User: Here is the target, the protein component of bacterial ribonuclease P: MVASAPLLKRRFSFRRHERLRRRKDYELAFRHGSRRHTQNFTIILRPNGLKFSRLGVTVGKKVGNAVKRNRVKRCLREFFRLHKHKLPPSHDLVIVAKKDAATLAYNDVREELAAVLVRNNCI

And here is the starting design, a 69-residue minibinder: QDEEIDDDFFDSEKYYYFIIVNGKKLRFDDFADFVIEISKLIEANISFEAYISSDPNGKIPVGFFFYNQ

This is the structural model for those sequences.
Amino acid sequence: MVASAPLLKRRFSFRRHERLRRRKDYELAFRHGSRRHTQNFTIILRPNGLKFSRLGVTVGKKVGNAVKRNRVKRCLREFFRLHKHKLPPSHDLVIVAKKDAATLAYNDVREELAAVLVRNNCI
Amino acid sequence: QDEEIDDDFFDSEKYYYFIIVNGKKLRFDDFADFVIEISKLIEANISFEAYISSDPNGKIPVGFFFYNQ
């Protein structure tokens, strides 16, 4: 059995430096970012000048209780983790979940986001 | 200062969100709705001011001052 899992984990990781965590960076994205919309998400993209992209997630209270909101956050982080190499490079990405986002299974989230974020929707 | 925040910061029950359009102050209790409305105003090229307050009447702004020139 060949143990190549460490290489796959690093390629598909979601590291602390890949999180959008500073208030100023959220403000810059909200103020100056380009916007894309889907049925269940508003997506904001802003070039960041770094060698990697970063993800910020925002899940509103209308989505549901903490369990439902945390599930949506996990789906968005999983999407970024798995597909970040196919997303716009060197961008801050903020994904805002709308009220019905918790009704989606992960594959529905992936398809909806890929339609606006991945060239040719090839994931 | 460059404060670190987590993605739960915007879900705090302590904050109220305000958008001023043509002198009218609109209050939002939900950060996602606030951001969605700002996006609509920007895309429509409508001038606005937006801010967050810990006060339910929006008298004491505490951050996230967005405006369209």
């Amino acid at each position: 059995m060949v143990a190549s899992a460490p290489l796959l984990k690093r390629r598909f990781s979601f590291r602390r430096h890949e999180r959008l965590r500073r208030r100023k960076d959220y403000e810059l994205a909200f103020r100056h970012g380009s916007r894309r919309h889907t049925q269940n998400f508003t997506i904001i993209l802003r070039p960041n000048g770094l060698k990697f992209s970063r993800l910020g997630v925002t899940v509103g209270k209308k989505v549901g209780n903490a369990v439902k909101r945390n599930r949506v956050k996990r789906c968005l982080r999983e999407f970024f983790r798995l597909h970040k190499h196919k997303l716009p490079p060197s961008h801050d990405l903020v994904i805002v979940a709308k009220k019905d986002a918790a009704t989606l299974a992960y594959n529905d989230v992936r398809e909806e986001l890929a339609a606006v974020l991945v060239r040719n929707n090839c994931i | 200062q460059d404060e670190e925040i987590d993605d739960d910061f915007f879900d705090s029950e302590k904050y109220y969100y305000f958008i001023i359009v043509n002198g009218k102050k609109l209050r939002f209790d939900d950060f996602a709705d606030f951001v969605i409305e700002i996006s609509k105003l920007i895309e429509a090229n409508i001038s606005f001011e937006a801010y967050i307050s810990s006060d339910p009447n929006g008298k004491i702004p505490v951050g996230f001052f967005f405006y369209n020139q």

Where does the binder sit?

Reply: It covers a largely basic surface. The binder's acidic N-terminal loop runs past target R16, R21, R23, K73 and R77, with I5 and F10 against target Y26. Its first helix lies over target F30, R35, H37 and K98, and its fourth strand meets target E27, F30 and R31. All the structures are computed, and every effect on binding is a judgment drawn from a predicted interface, with nothing measured.

User: What happens with Y15->R/I36->M?

Reply: The pair is a predicted gain and becomes the best design so far. Loop residue Y15 has no steady contact, whereas R15 forms a backbone hydrogen bond to target K61. In the helix, I36 rests on target K98, and the more flexible methionine lies against H37 instead. Binder F10 adds packing on target F30 and T58, while binder E43 lets go of H37. Either mutation could be responsible.

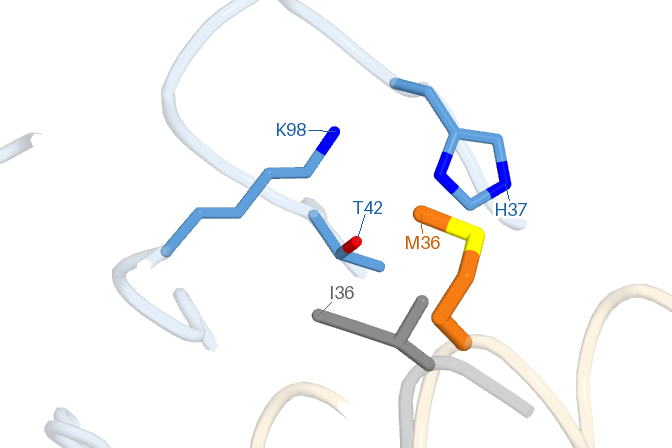
I36->M near target H37, T42 and K98, with the old side chain gray, the new one orange and target residues blue. The close-ups each come from a single predicted structure, whose polar contacts are dashed; some don't hold up in repeat predictions, and the text doesn't count them.

User: Building on that, what about A32->Y/I38->T/G63->L/F66->E?

Reply: This variant is a far better predicted binder, and all four mutations carry forward. In the helix, A32 reaches only target K98, while tyrosine also covers V96. T38 hydrogen bonds to target R35, which isoleucine only grazes. On the strand, leucine gives position 63 a side chain to set against target E27 and F30. Position 66 hardly meets target R31 either way, and binder R15 loses its bond to K61. Fuller nonpolar coverage plausibly contributes, though no mutation is isolated.

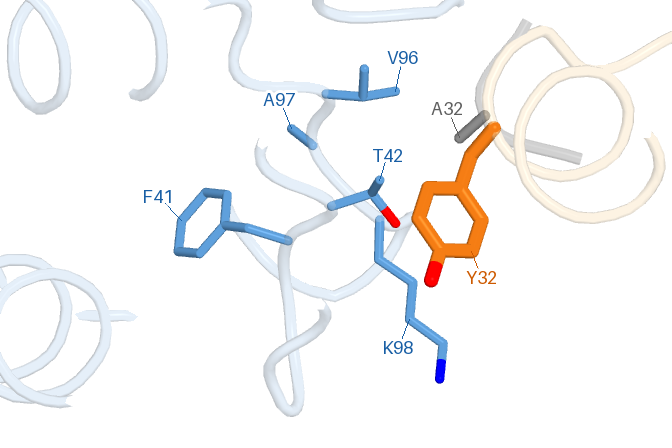
A32->Y beside target T42, V96, A97 and K98.

User: And I5->W/D7->W/I42->D/F65->E?

Reply: These are expected to hurt badly, and the binder sits differently. Position 5 loses its backbone pairing with target R21. W7 lies on target R23 and Y26, giving up aspartate's salt bridge to R77, and E65 abandons phenylalanine's place on target F30 and R31. D42 gains a salt bridge to target R35, apparently too little to compensate.

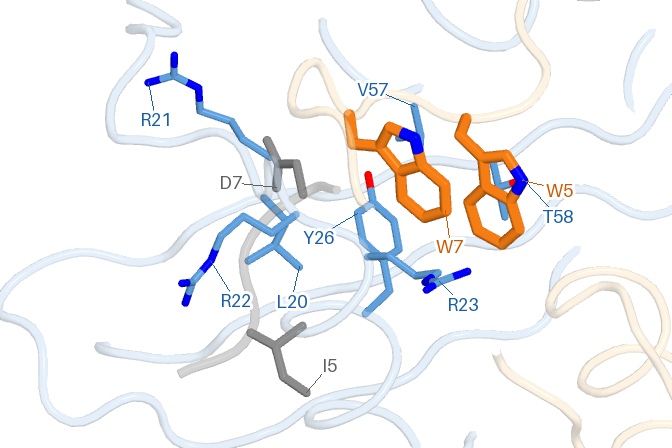
I5->W and D7->W near target R21, R23 and Y26, with the models superimposed.

User: How does E3->I/T38->I/S39->D/L63->Y fare?

Reply: It is a large predicted loss, with no reliable placement from which to read new contacts. Isoleucine cannot reproduce E3's salt bridge to target R23 or T38's side-chain hydrogen bond to target R35. The variant also alters S39, another partner of R35, and enlarges L63. Any of these could matter.

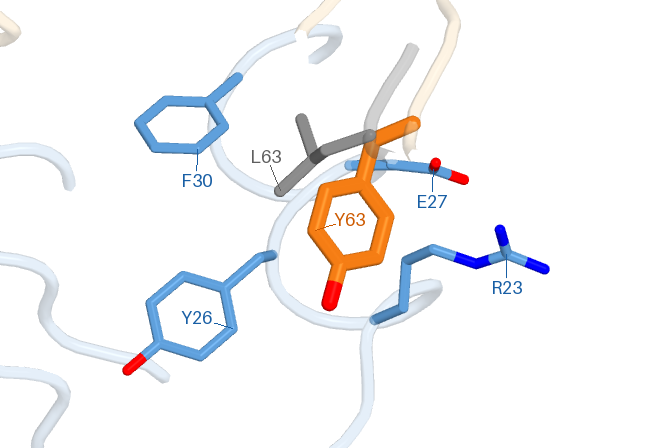
L63->Y overlaid on the earlier pose, near target R23, E27 and F30.

User: What does D2->H/F65->H do?

Reply: It is computed to be strongly unfavorable, and the pose shifts. D2 only skims target R22 and K24, and H2 finds no lasting partner. H65 keeps target R31 but loses F30, suggesting that a smaller, more polar ring is a poor substitute for phenylalanine here.

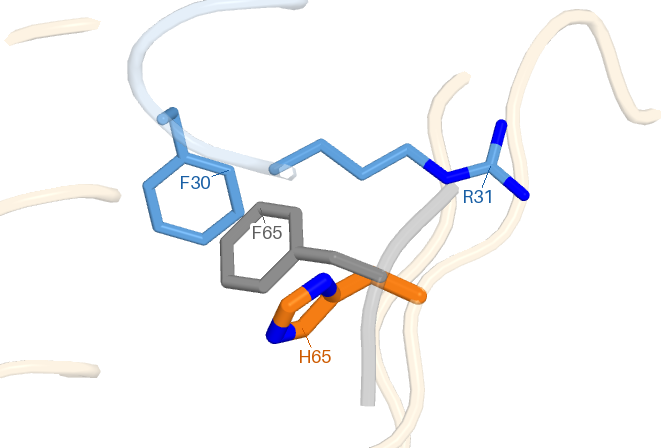
F65->H beside target F30 and R31, with the models superimposed.

User: What about D8->E/V35->Y?

Reply: The variant is a much poorer predicted binder, and its position on the target is uncertain. D8 forms a salt bridge with target K73, and V35 sits against target V96. Glutamate keeps the charge, so crowding by tyrosine is a tempting explanation, but it remains a guess.

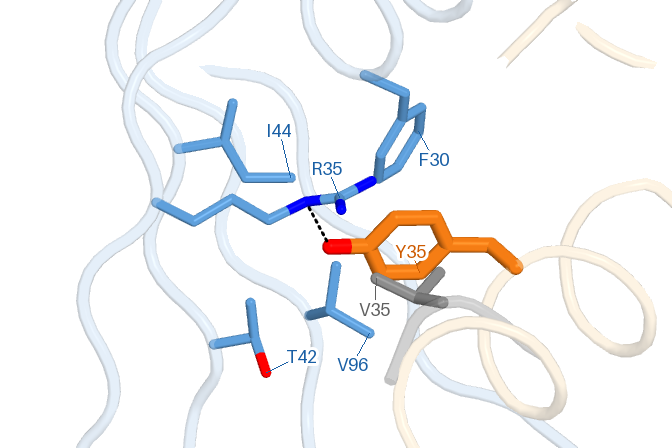
V35->Y among target F30, R35, T42, I44 and V96.

User: Take E3->M/D7->R/E13->R/Y32->L.

Reply: That set is predicted to destabilize the complex severely, leaving no trustworthy pose. The original acids pair with target R23, R77 and K61, respectively, so removing them and bringing in arginines probably creates repulsion. Leucine also replaces the ring that covers target V96 and K98.

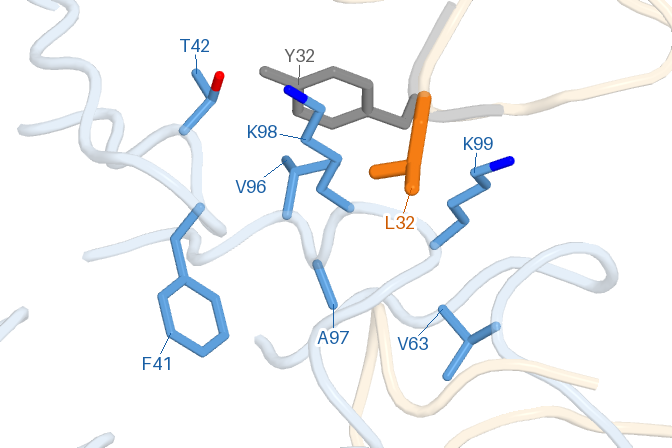
Y32->L overlaid on the earlier pose, near target V96, A97 and K98.

User: And V35->T/F65->D?

Reply: A large loss is predicted, without a dependable arrangement of the chains. Both mutations put polar groups where the binder has nonpolar packing, V35 on target V96 and F65 on target F30 and R31. Shielding a hydroxyl or carboxylate from water there may be costly.

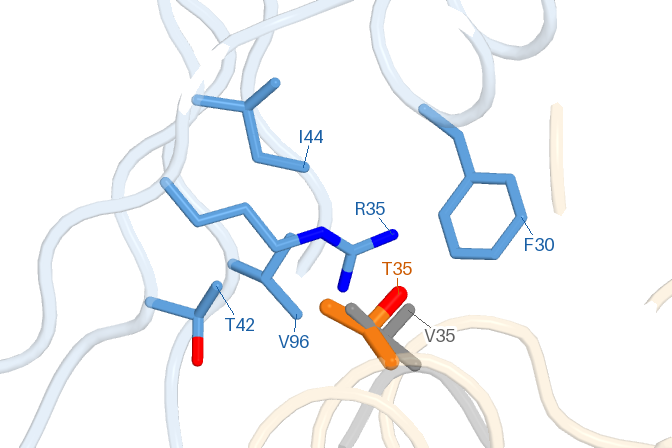
V35->T among target F30, R35, T42 and V96.

User: How about D29->T/F65->Y?

Reply: This pair is expected to hurt. Loop position 29 trades a glancing contact with target K62 for one with K61. Tyrosine preserves phenylalanine's packing on target F30 and R31, so the contacts offer no clear explanation. The added hydroxyl or the lost negative charge might be involved.

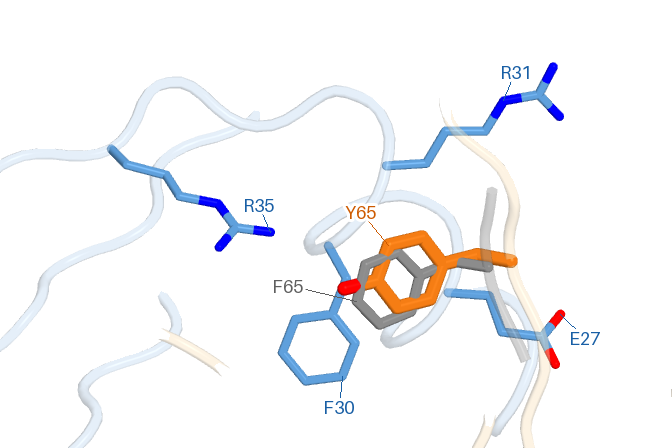
F65->Y near target E27, F30, R31 and R35.

User: What comes of I5->W/D11->Y?

Reply: Predicted binding falls sharply. W5 retains isoleucine's backbone pairing with target R21 and its packing on R23 and Y26. Y11 rests against target K61 and R69 but cannot make aspartate's salt bridges to R69 and K73. That points toward position 11, although binder L63 also comes away from target E27 and F30.

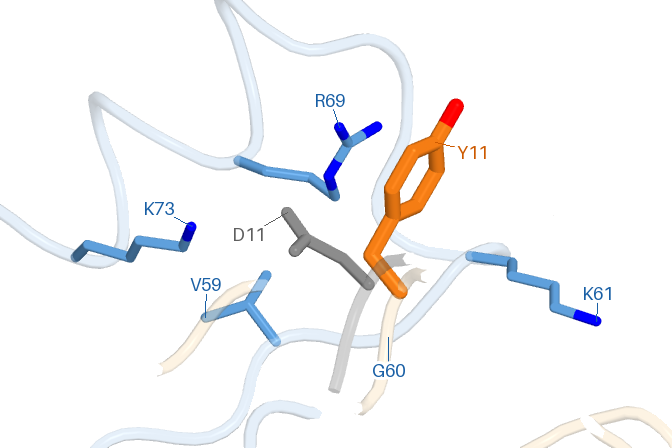
D11->Y near target G60, K61, R69 and K73.

User: Is anything different with Y32->M/V62->I?

Reply: The result is a poorer predicted binder. Methionine covers target V96 and K98, as tyrosine does, and adds A97, while strand position 62 stays at the fringe of target R23. Binder E13 loses its salt bridge to target K61. A flat ring may suit position 32 better than a flexible chain, but the contacts do not settle it.

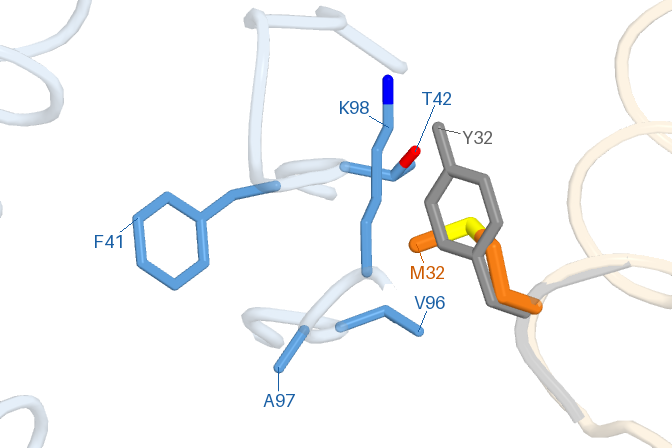
Y32->M beside target T42, V96, A97 and K98.

User: What about D8->W/F65->M?

Reply: These are computed to be highly unfavorable, and no pose can be trusted. Tryptophan removes the charge that D8 offers target K73. Methionine stays nonpolar but lacks the ring F65 lays against target F30 and R31. Their separate costs are unknown.

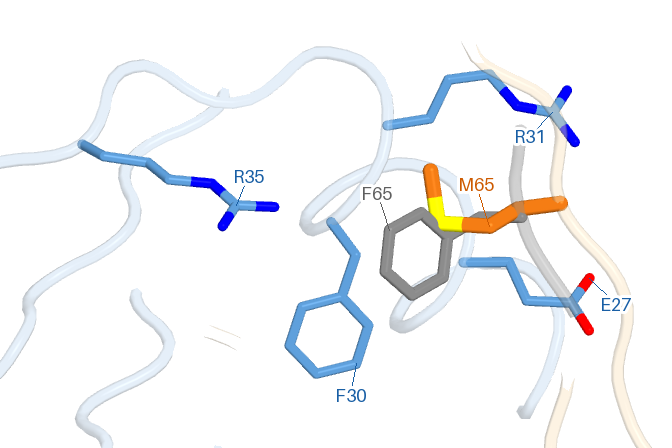
F65->M overlaid on the earlier pose, near target F30 and R31.

User: And D11->G/D33->E/S39->T/L63->I?

Reply: The variant brings a large predicted loss and an altered pose. Glycine gives up D11's salt bridges to target R69 and K73, while E33 maintains the one to target K62. Position 39 moves from target R35 to H37 and T42, and I63 touches target E27 and R31 but no longer F30. The missing loop charge is a likely contributor.

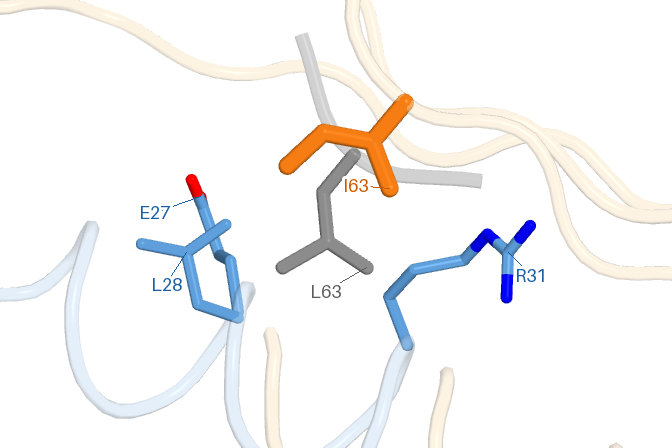
L63->I near target E27, L28 and R31, with the models superimposed.

User: What does S12->A/F64->S do?

Reply: It is expected to help, and this variant takes over as the best design so far. Loop position 12 only brushes target K61 before and after. Position 64 hydrogen bonds to target E27 through the backbone, which serine does too, so the ring seems dispensable. Binder E66 gains a backbone hydrogen bond to target R31. The strand may settle more comfortably, though either mutation could account for the gain.

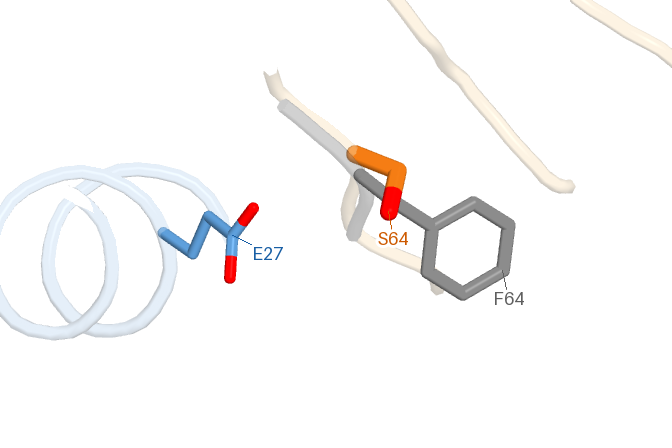
F64->S beside target E27.

User: From there, what about I5->W/M36->F/S64->N/E66->W?

Reply: The set is predicted to destabilize the complex greatly, and the binder is repositioned. W5 loses isoleucine's hold on target R21, R23 and Y26, and W66 loses the backbone bond to target R31. N64 bonds to R31 instead of E27, and position 36 moves from target H37 to K62. The combined bulk may be hard to accommodate.

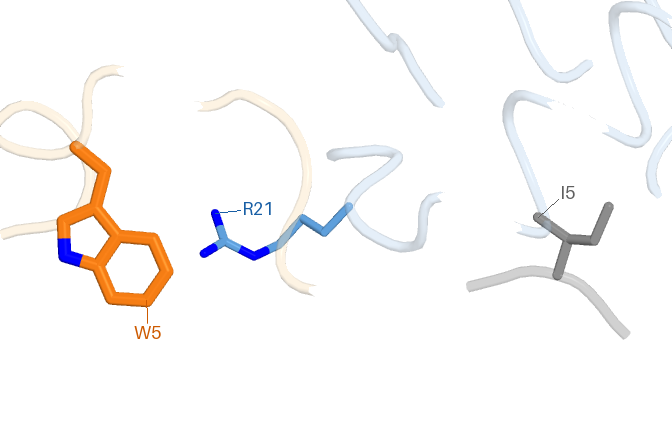
I5->W near target R21, with the models superimposed.

User: How does E4->D/I5->Q/E43->Y/L63->Y turn out?

Reply: It is a far poorer predicted binder, in a different pose. The shorter D4 lacks E4's salt bridge to target R16. Polar Q5 leaves the pocket at target R23 and Y26 for a backbone bond to K73, and Y63 lies on target L28 and R31 rather than E27 and F30. Position 43 stays out of steady contact. The loop's lost anchoring may explain part of this.

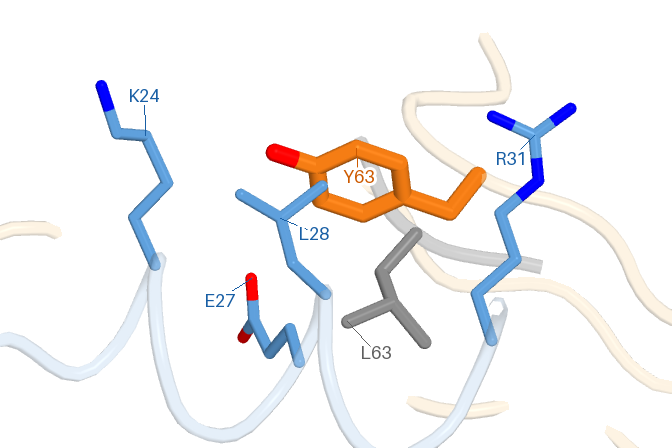
L63->Y near target K24, E27, L28 and R31, with the models superimposed.

User: And F10->Y/E13->L/E43->P/F65->K?

Reply: These are expected to hurt considerably, and the binder docks another way. F10 nestles among target Y26, F30 and T58, whereas Y10 turns to K24 and E27, perhaps because its hydroxyl needs a polar partner. L13 leaves the edge of target K61 for a backbone bond to R23, and K65 keeps target R31 but loses F30. P43 makes no steady contact, though proline could disturb the helix.

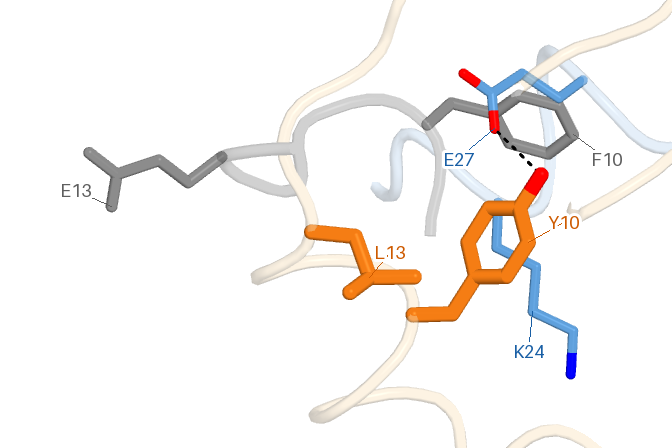
F10->Y and E13->L near target K24 and E27, with the models superimposed.

User: What happens with D11->A/V62->L?

Reply: A large loss is predicted. D11 lies against target G60 and K61 and forms salt bridges with R69 and K73, and alanine keeps none of this. Position 62 gives up only a faint touch on target R23, so the aspartate is the likelier cause. Binder Y32 also loses a hydrogen bond to target T42.

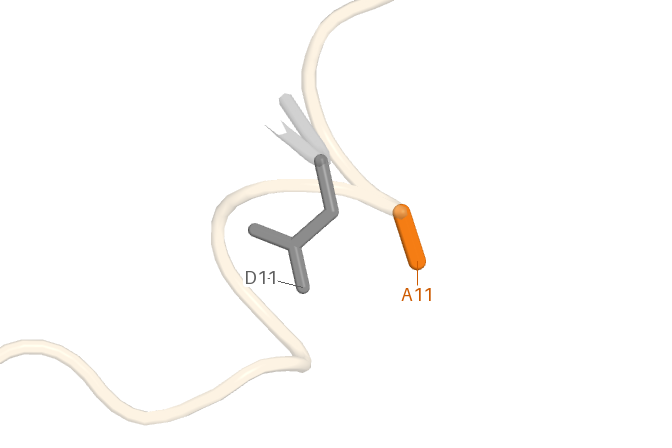
D11->A with the models superimposed and no target residue close enough to draw.

User: And D11->A/A44->E?

Reply: This is also computed to be strongly unfavorable. A11 merely grazes target R23, helix position 44 has no steady contact in either form, and binder E4 loses its salt bridge to target R16. Seeing D11->A fare so poorly with different companions strengthens the inference that this aspartate anchors the loop.

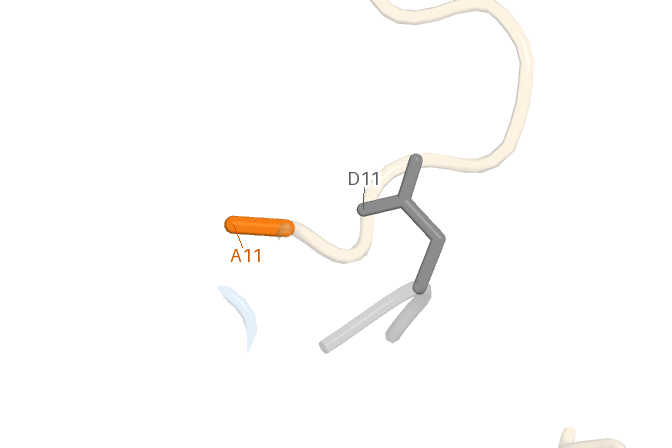
D11->A in superimposed models, with no target residue near enough to show.

User: Which design comes out best overall?

Reply: The one carrying S12->A/Y15->R/A32->Y/I36->M/I38->T/G63->L/F64->S/F66->E: QDEEIDDDFFDAEKRYYFIIVNGKKLRFDDFYDFVMETSKLIEANISFEAYISSDPNGKIPVLSFEYNQ

It is a far better predicted binder than the start, and its interface is modelled with confidence.

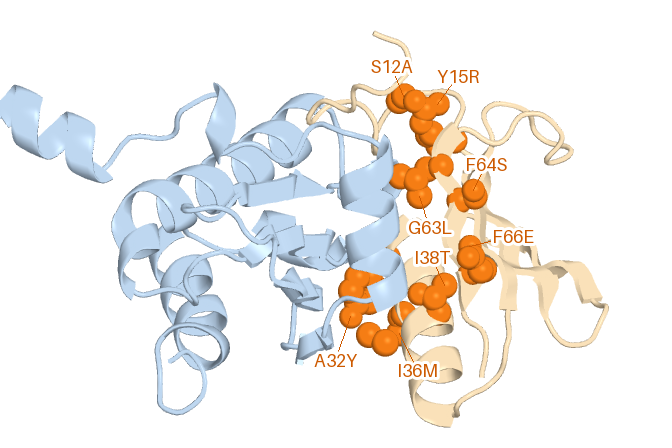
The final complex, with the target pale blue, the binder pale orange and side chains that differ from the start as orange spheres.

User: So what does this target want from a binder?

Reply: The predictions favor an acidic loop across its basic face. Binder E4 pairs with target R16, D7 with R77, D8 with K73, and D11, the best-supported anchor, with R69 and K73. Binder E3 and I5 add backbone pairing with target R23 and R21.

They also favor nonpolar side chains around target Y26, F30 and V96: isoleucine at binder position 5, phenylalanines at 10, 31 and 65, valine at 35 and leucine at 63. Tyrosine at 32 covers target V96 through K98, and methionine at 36 meets H37. Small hydroxyl side chains at 38 and 39 suit target R35, while serine suffices at 64, where the backbone makes the contact.

The predictions argue against stripping the loop's acids, replacing F65, or adding bulk at 5, 35 or 63. Because the mutations always come in groups, these preferences are firmer as a pattern than for any single position.